# Side-chain replacements in a minibinder for a DUF4242 protein

The target is a DUF4242 domain-containing protein from Bacillales; the sequence shown may be a single domain of it.

Target sequence: LTHGYFIVEANDEAEAKQFLTEADISIQLVKEVRLVGKDLDEVKNGDAHVDYLVTWNIPEGITMDQYLARKKKNSVHYEEVPEVEFKRTDVCEDMSKCICLYNAPDEEAVRRARKAVDTPIDGIEKL

Starting binder, 63 residues: QRLRPNRRNLSPRQARRVERFLRRLEARFGPERIRPFGPLFGPASPRPLFSDRPRFLAEVSVR

Co-folded model of the target and the binder:
Amino acid sequence: LTHGYFIVEANDEAEAKQFLTEADISIQLVKEVRLVGKDLDEVKNGDAHVDYLVTWNIPEGITMDQYLARKKKNSVHYEEVPEVEFKRTDVCEDMSKCICLYNAPDEEAVRRARKAVDTPIDGIEKL
Amino acid sequence: QRLRPNRRNLSPRQARRVERFLRRLEARFGPERIRPFGPLFGPASPRPLFSDRPRFLAEVSVR
């Protein structure tokens, strides 16, 4: 079983789900996300290349405000792993899951960066 | 620029399935509204991903 991720711009969830009838492809999740950690202008103007996608299934009980505060507090620690570039985070509006994107020389560097910012990994994929 | 299956990670059968899915996805949304990530999908165009439209993360799998 092989899986993948994409983000689509849509007016609402119903439009985003219109592709869901394909029998050969199983849809595991479709959820609205918010960009965090970078603003939209930074993402639009930056290099689009991304090496790794990391997923974390967020434990119940963490609010968006708590998530954002924790991320702001911990993000300074990316400086401890200078070979890794944090690119962006997209977090589900329902607080169930986030994805974080990185450039890095290898997977171990990404794992060191996640440890430095004290953030779990439930999945890590080379892009 | 068309979205492509990542054939390095897929069997020929899986790649055909992913190809059909990508064609439907592009037909529904247009390529400018989609940013695929791996490992099912080949290198994406380095286009800026986002406007002020709402954005939706999709996780999919192929057998």

The site spans the target's strands around T2–E9 and S26–V33, plus the helix carrying E15 and F19. The binder meets it with a helix, two strands and their connecting loops.

All structures and binding effects here are computed, not measured. Replacements are always in the binder, and each mutant is compared with the parent sequence, the best design up to that point.

## L40F

Binder loop residue L40 rests against target T2, H3 and G4. Would L40F be predicted to strengthen the binder's grip?

Result: No, predicted binding stays roughly where it was, and the parent is kept. Phenylalanine reaches target H3 and G4 but not T2, so the ring seems tolerated without adding anything.

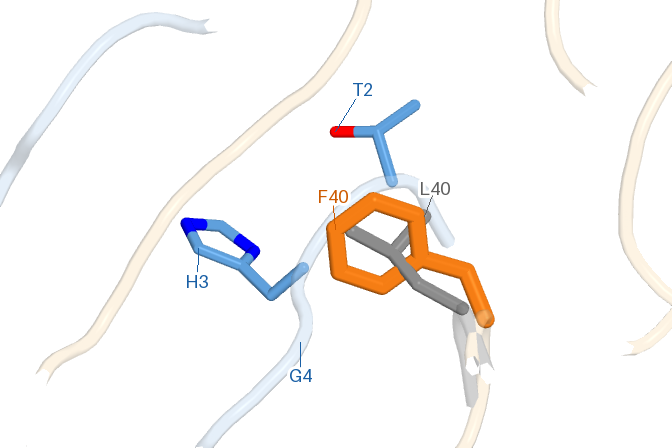
L40F near target T2, H3 and G4, with the old side chain gray, the new one orange and target residues blue. In every panel, a dashed line is a polar contact in that particular model; the text counts only contacts that most of the models share.

## R35E

R35, in the binder's first strand, makes a backbone hydrogen bond with target I7. Is predicted binding enhanced by R35E?

Result: Yes, greatly, and this mutant becomes the parent sequence. Glutamate keeps the backbone bond and adds a salt bridge to target R88. Placing a negative charge where a positive one stood near that arginine probably explains the gain.

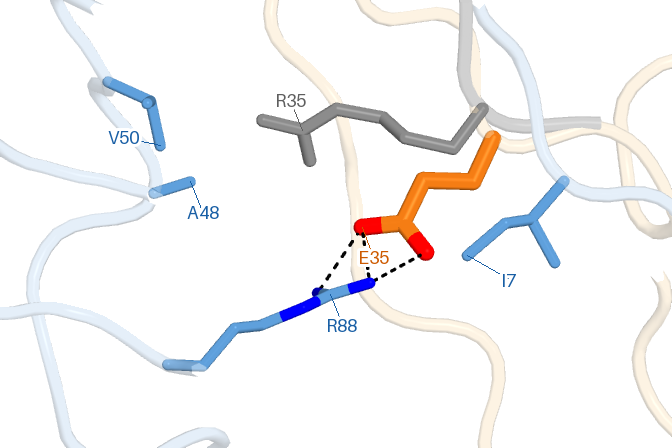
R35E with target I7, A48, V50 and R88.

## P36L

Binder P36, in the first strand, only grazes target Y5 and F6. Would P36L be expected to raise or lower binding?

Result: Lower it, most likely, so the parent stands. Leucine reaches target F6, but neighboring binder F37 loses touch with target F6 and I99. Proline's rigidity may help position that neighbor.

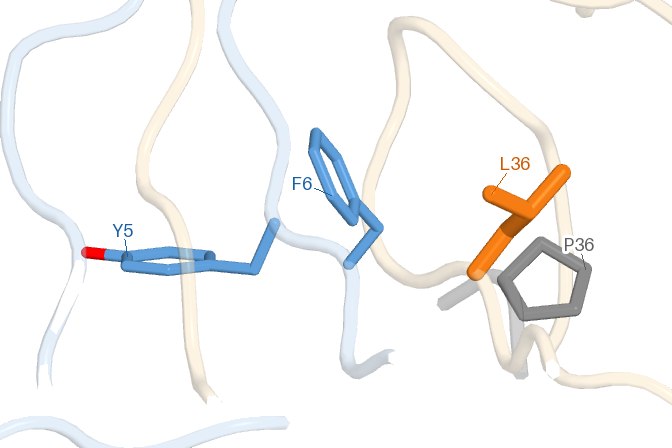
P36L beside target Y5 and F6.

## R55W/E59Y/V60Q

In the binder's second strand, R55 and E59 form salt bridges with target D90 and K97, respectively, while V60 touches target G4, F6, I25 and I27. What would you anticipate from R55W/E59Y/V60Q?

Result: A large predicted decline; the parent is unchanged. Tryptophan finds target E9, L35 and L40, and backbone pairing survives, but the salt bridges disappear. Their loss, or polar glutamine among nonpolar neighbors, could contribute.

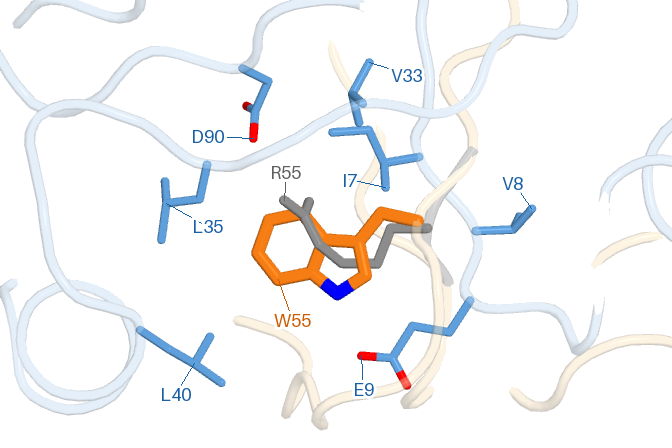
R55W with target I7, V8, E9, V33, L35, L40 and D90.

## P46F/R53K/V60Q

In the binder's loops, P46 brushes target A48 and R53 lies against target E9; strand residue V60 sits by target F6, I25 and I27. Would P46F/R53K/V60Q tighten the modelled grip?

Result: No, it is predicted to weaken it, and the parent stays. Phenylalanine adds contact with target V50, R88 and L101, while lysine and glutamine retain the old partners. Burying glutamine's polar amide may be costly, though it is not tested alone.

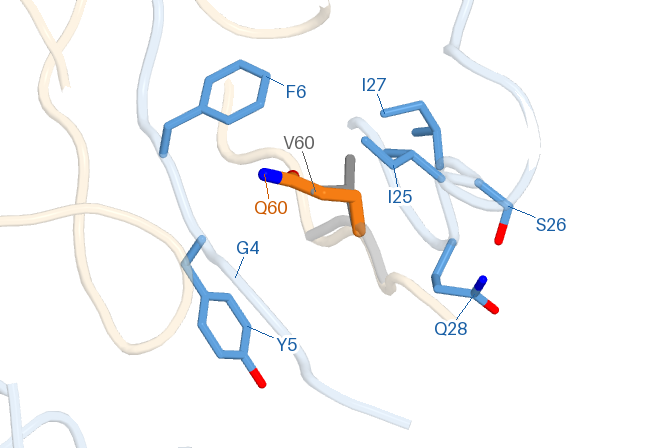
V60Q among target G4, Y5, F6, I25, S26, I27 and Q28.

## P46R/F50A/F56I

Binder P46 skims target A48, and loop residue F50 touches target L40 and K44. F56, in the second strand, lies against target A10, D12, E13, A16, K31 and E32. Does P46R/F50A/F56I enhance computed binding?

Result: Yes, and it becomes the parent sequence. Arginine hardly meets the target, alanine keeps only target K44, and isoleucine gives up target A10 and K31. These reduced contacts do not explain the gain. Isoleucine's preference for strands might help, but no replacement can be credited individually.

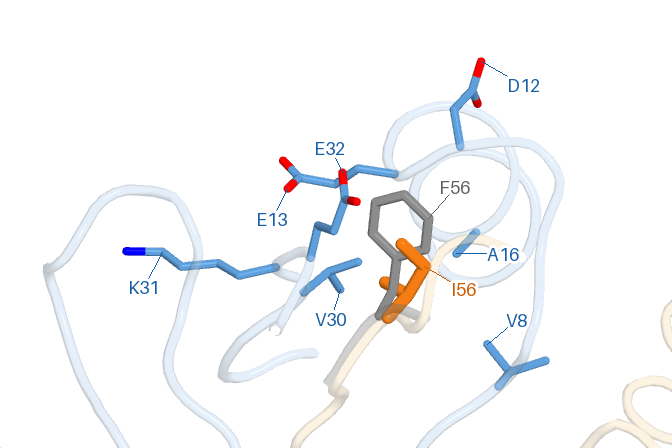
F56I with target V8, D12, E13, A16, V30, K31 and E32.

## R33K/E35A/R53E

Binder loop residues R33 and R53 both touch target E9, R33 through a salt bridge, while binder E35 pairs with target R88. Should R33K/E35A/R53E raise or lower predicted binding?

Result: Lower it, by a wide margin, so the parent remains. The salt bridges to target E9 and R88 vanish, and the new glutamate sits near the similarly charged E9. Poorer charge matching is the likely cause, in keeping with R35E.

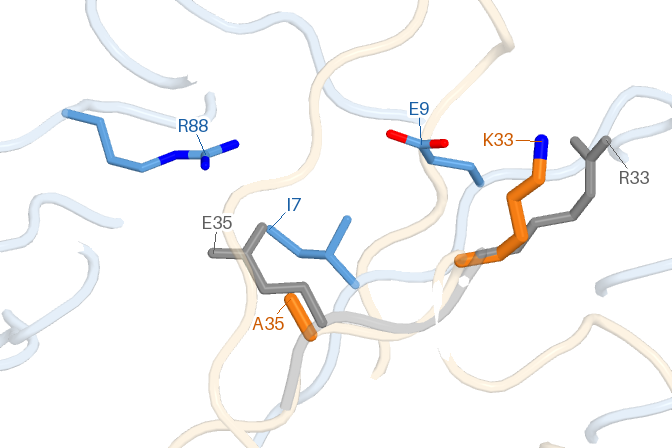
R33K and E35A with target I7, E9 and R88.

## R24K/G38N/F41H

Binder helix residue R24 touches target F19, strand residue G38 makes a backbone hydrogen bond with target Y5, and loop residue F41 covers target G4 and F6. What outcome would you expect from R24K/G38N/F41H?

Result: A predicted decline, leaving the parent in place. Lysine still meets target F19, but asparagine trades the backbone bond for contact with target L127, and histidine finds no stable partner. Lost strand pairing and lost nonpolar cover may both matter.

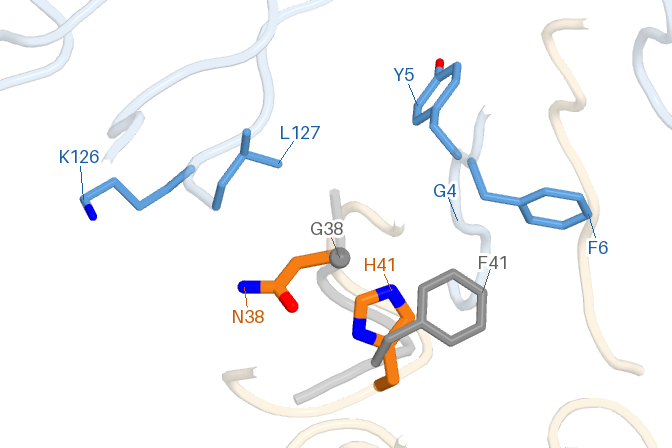
G38N and F41H with target G4, Y5, F6, K126 and L127.

## N6D/F37L/G42A

Binder loop residues N6 and G42 have no lasting target contacts. F37, in the first strand, touches target Y5, F6, I7, L53, R88, L101 and L127. Would N6D/F37L/G42A be expected to strengthen the grip?

Result: Yes, predicted binding strengthens, and this is the new parent sequence. Leucine retains target Y5, F6, I7 and L53 and the backbone bond to Y5; aspartate and alanine stay off the interface. Leucine may fit more comfortably, but the others could act through the binder's charge or loop shape.

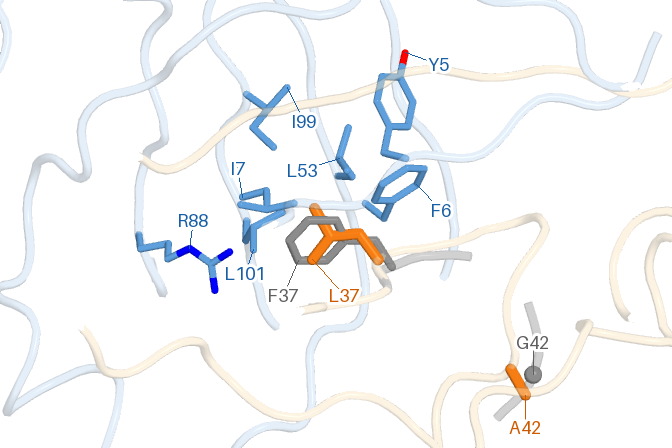
F37L and G42A with target Y5, F6, I7, L53, R88, I99 and L101.

## F29N

F29, on the binder's helix, nestles against target V8, E15 and F19. Is modelled binding enhanced by F29N?

Result: No, it is sharply diminished, and the parent is retained. Asparagine touches only target F19, and binder F21 and R24 lose contact with that ring. A small polar side chain apparently cannot seat the helix on this largely nonpolar patch.

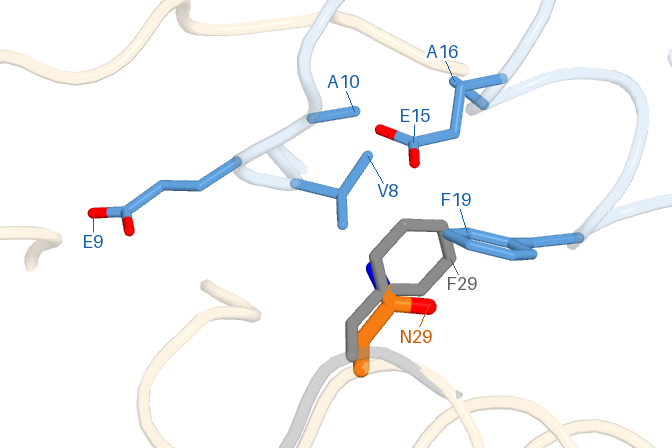
F29N with target V8, E9, A10, E15, A16 and F19.

## E59D

Binder E59, in the second strand, hydrogen-bonds to target H3 and Y5 and forms a salt bridge with target K97. Would E59D be predicted to raise or lower binding?

Result: Neither; binding would likely be about the same, so the parent stays. The shorter aspartate loses the bonds to target Y5 and K97 but keeps H3 and the backbone pairing with Q28 and L29. The K97 bridge therefore looks dispensable, and its loss is unlikely to explain R55W/E59Y/V60Q alone.

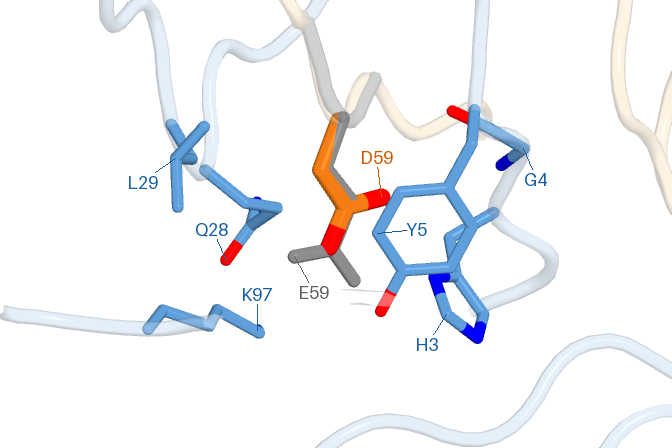
E59D with target H3, G4, Y5, Q28, L29 and K97.

## P39E/I56F/L57R

Binder loop residue P39 touches target H3 and E125. In the second strand, I56 meets target V8, D12, E13, A16 and E32, and L57 sits among target Y5, I7, L29, V33 and I99. What would you anticipate from P39E/I56F/L57R?

Result: A steep predicted decline; the parent holds. Phenylalanine spreads more widely, but glutamate faces the negative target E125, and arginine loses target I7 and L29 while approaching the positive K97. Repulsion and a charge in a hydrophobic pocket are plausible causes.

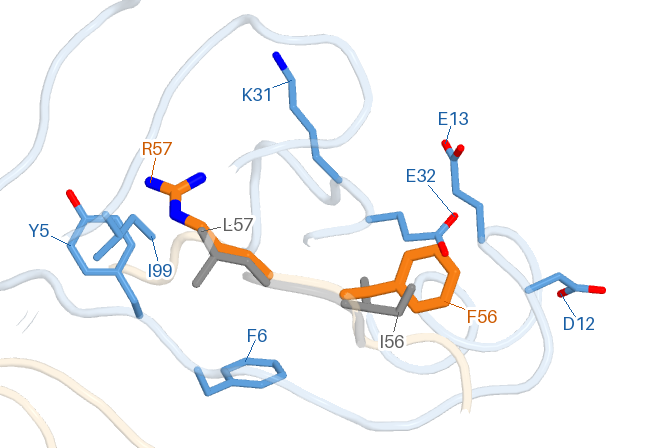
I56F and L57R with target Y5, F6, D12, E13, K31, E32 and I99.

## S61T

Binder S61, late in the second strand, touches target H3 and hydrogen-bonds to target Q28 and the S26 backbone. Would S61T strengthen the predicted grip?

Result: No, it weakens it in the model, and the parent is kept. Threonine preserves those bonds and adds contact with target T2, but binder E59 loses its hydrogen bond to target H3. The extra methyl group may crowd this spot.

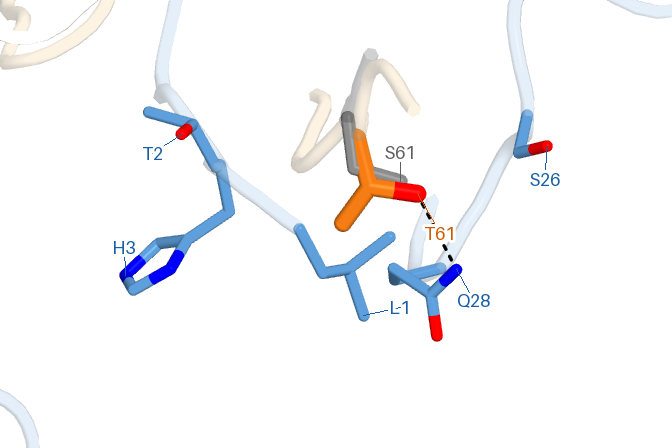
S61T with target L1, T2, H3, S26 and Q28.

## F41M/P54I/V60A

In the binder's loops, F41 covers target G4, Y5 and F6, and P54 touches target N11; strand residue V60 contacts target F6 and I25. Does F41M/P54I/V60A enhance predicted binding?

Result: No, it is diminished, so the parent continues. Isoleucine reaches target E13 and E32, but methionine keeps only target F6, and alanine keeps only its backbone bond to target G4. Thinner packing around F6 may be responsible.

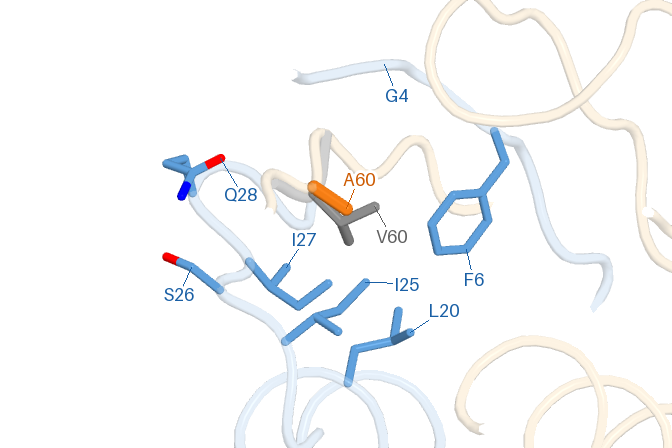
V60A with target G4, F6, L20, I25, S26, I27 and Q28.

## E35G/R55T/E59P

Binder strand residues E35, R55 and E59 form salt bridges with target R88, D90 and K97, respectively, and all pair with the target's backbone. Would E35G/R55T/E59P be expected to raise or lower binding?

Result: Lower it greatly, most likely, and the parent stands. The modelled complex is too uncertain to assign contacts. In principle, these charges are all removed, glycine loosens a strand, and proline lacks the backbone NH used in pairing.

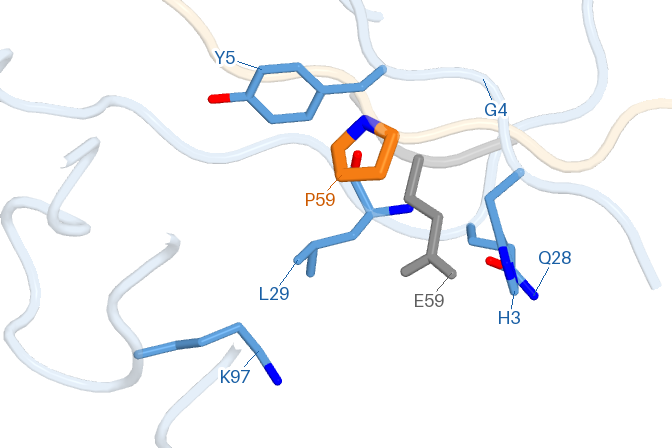
E59P with target H3, G4, Y5, Q28, L29 and K97.

## L25F

Binder helix residue L25 leans on target F6 and F19. If you tried L25F, what would you anticipate?

Result: A predicted decline, so the parent remains. The ring contacts target V8 and F19 but leaves F6, while binder F29 loses target V8. The larger side chain seems to displace a useful neighbor.

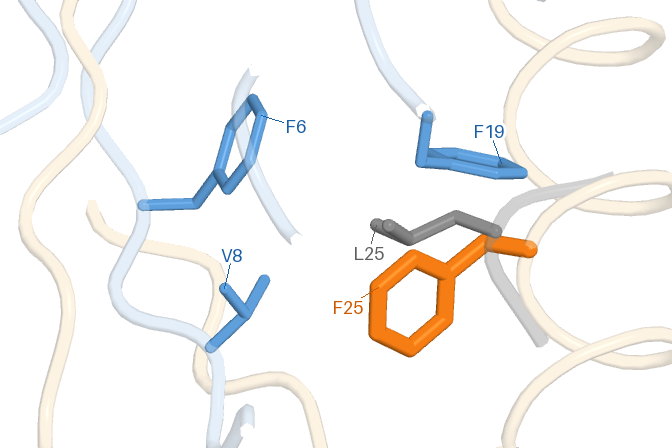
L25F with target F6, V8 and F19.

## F21W/A58I/S61Y

Binder helix residue F21 touches target F6, F19, L20 and I25. In the second strand, A58 meets target F6, and S61 hydrogen-bonds to target Q28. Would F21W/A58I/S61Y tighten the computed grip?

Result: No, it is predicted to weaken it severely; the parent stays. Tryptophan loses target L20, isoleucine adds target V8, and tyrosine reaches target L1 but drops the hydrogen bond to Q28. Every side chain grows, so crowding is plausible, as with S61T.

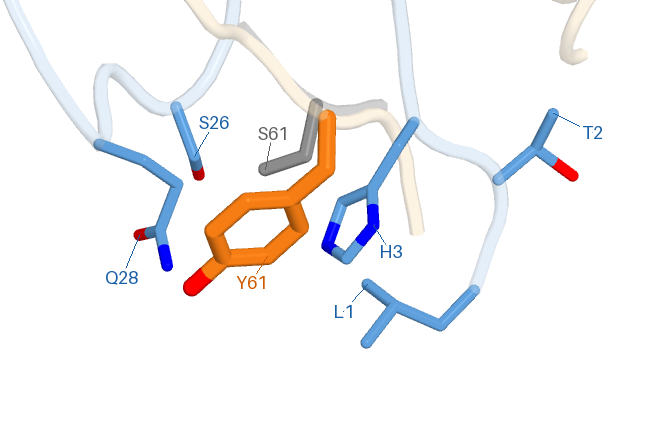
S61Y with target L1, T2, H3, S26 and Q28.

## F29K/R33Q/R55M

Binder helix residue F29 contacts target V8, E15 and F19, while binder R33 and R55 form salt bridges with target E9 and D90, respectively. Is predicted binding enhanced by F29K/R33Q/R55M?

Result: No, it is diminished, and the parent is retained. Lysine keeps target V8 and F19 and forms a salt bridge with E15. Glutamine hydrogen-bonds to target E9, but the arginines' bridges are gone. Lysine's long carbon chain may imitate phenylalanine better than asparagine does, without offsetting the other losses.

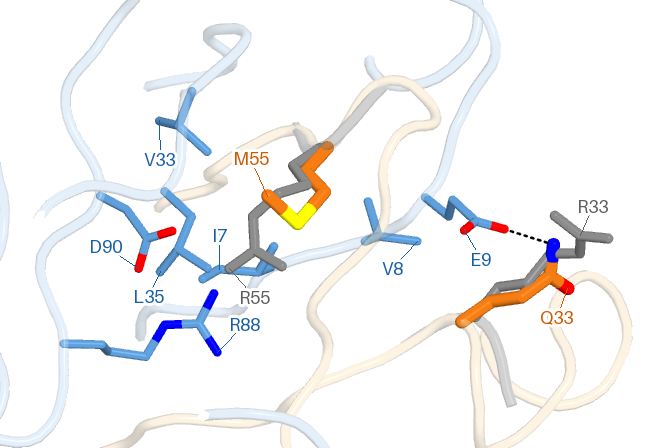
R55M and R33Q with target I7, V8, E9, V33, L35, R88 and D90.

## The final design

The best design carries N6D/R35E/F37L/G42A/P46R/F50A/F56I. It is predicted to bind far better than the start, with a confidently modelled interface.

Final sequence: QRLRPDRRNLSPRQARRVERFLRRLEARFGPERIEPLGPLFAPASRRPLASDRPRILAEVSVR

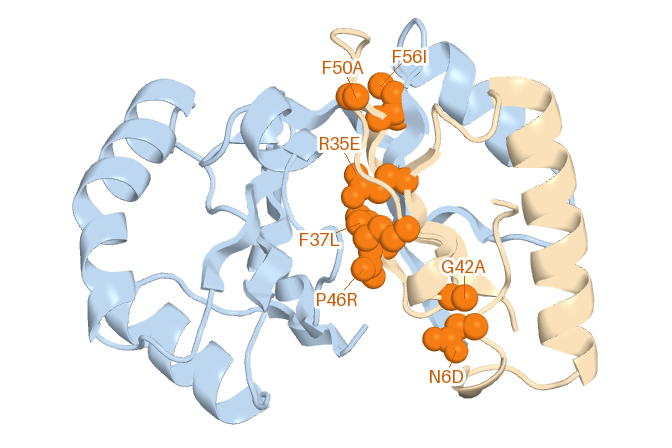
The final complex, with the target pale blue, the binder pale orange and side chains that differ from the start as orange spheres.

## What this target wants from a binder

The predictions favor strands that pair with the target's backbone, through binder positions 33–38 and 54–62. They favor glutamate at binder 35, opposite target R88, the only replacement that improves predicted binding by itself. Arginines at binder 33 and 55 suit target E9 and D90, although that evidence comes from combined replacements.

Around target F6, V8 and F19, the models prefer nonpolar side chains of well-matched size. Binder F29 and L25 have direct support, while F21, F41 and V60, along with L57 by target I7, have support only from combined replacements. Binder L37 and I56 belong to improved mutants but are never isolated. Position 40 accepts leucine or phenylalanine, and position 59 either acidic residue.

The predictions argue against extra bulk at binder 25 and 61, leucine in place of P36, a small polar residue at 29, and new like charges beside target E9, K97 or E125. Additional contacts alone are a poor guide, since several mutants gain them and still lose predicted binding.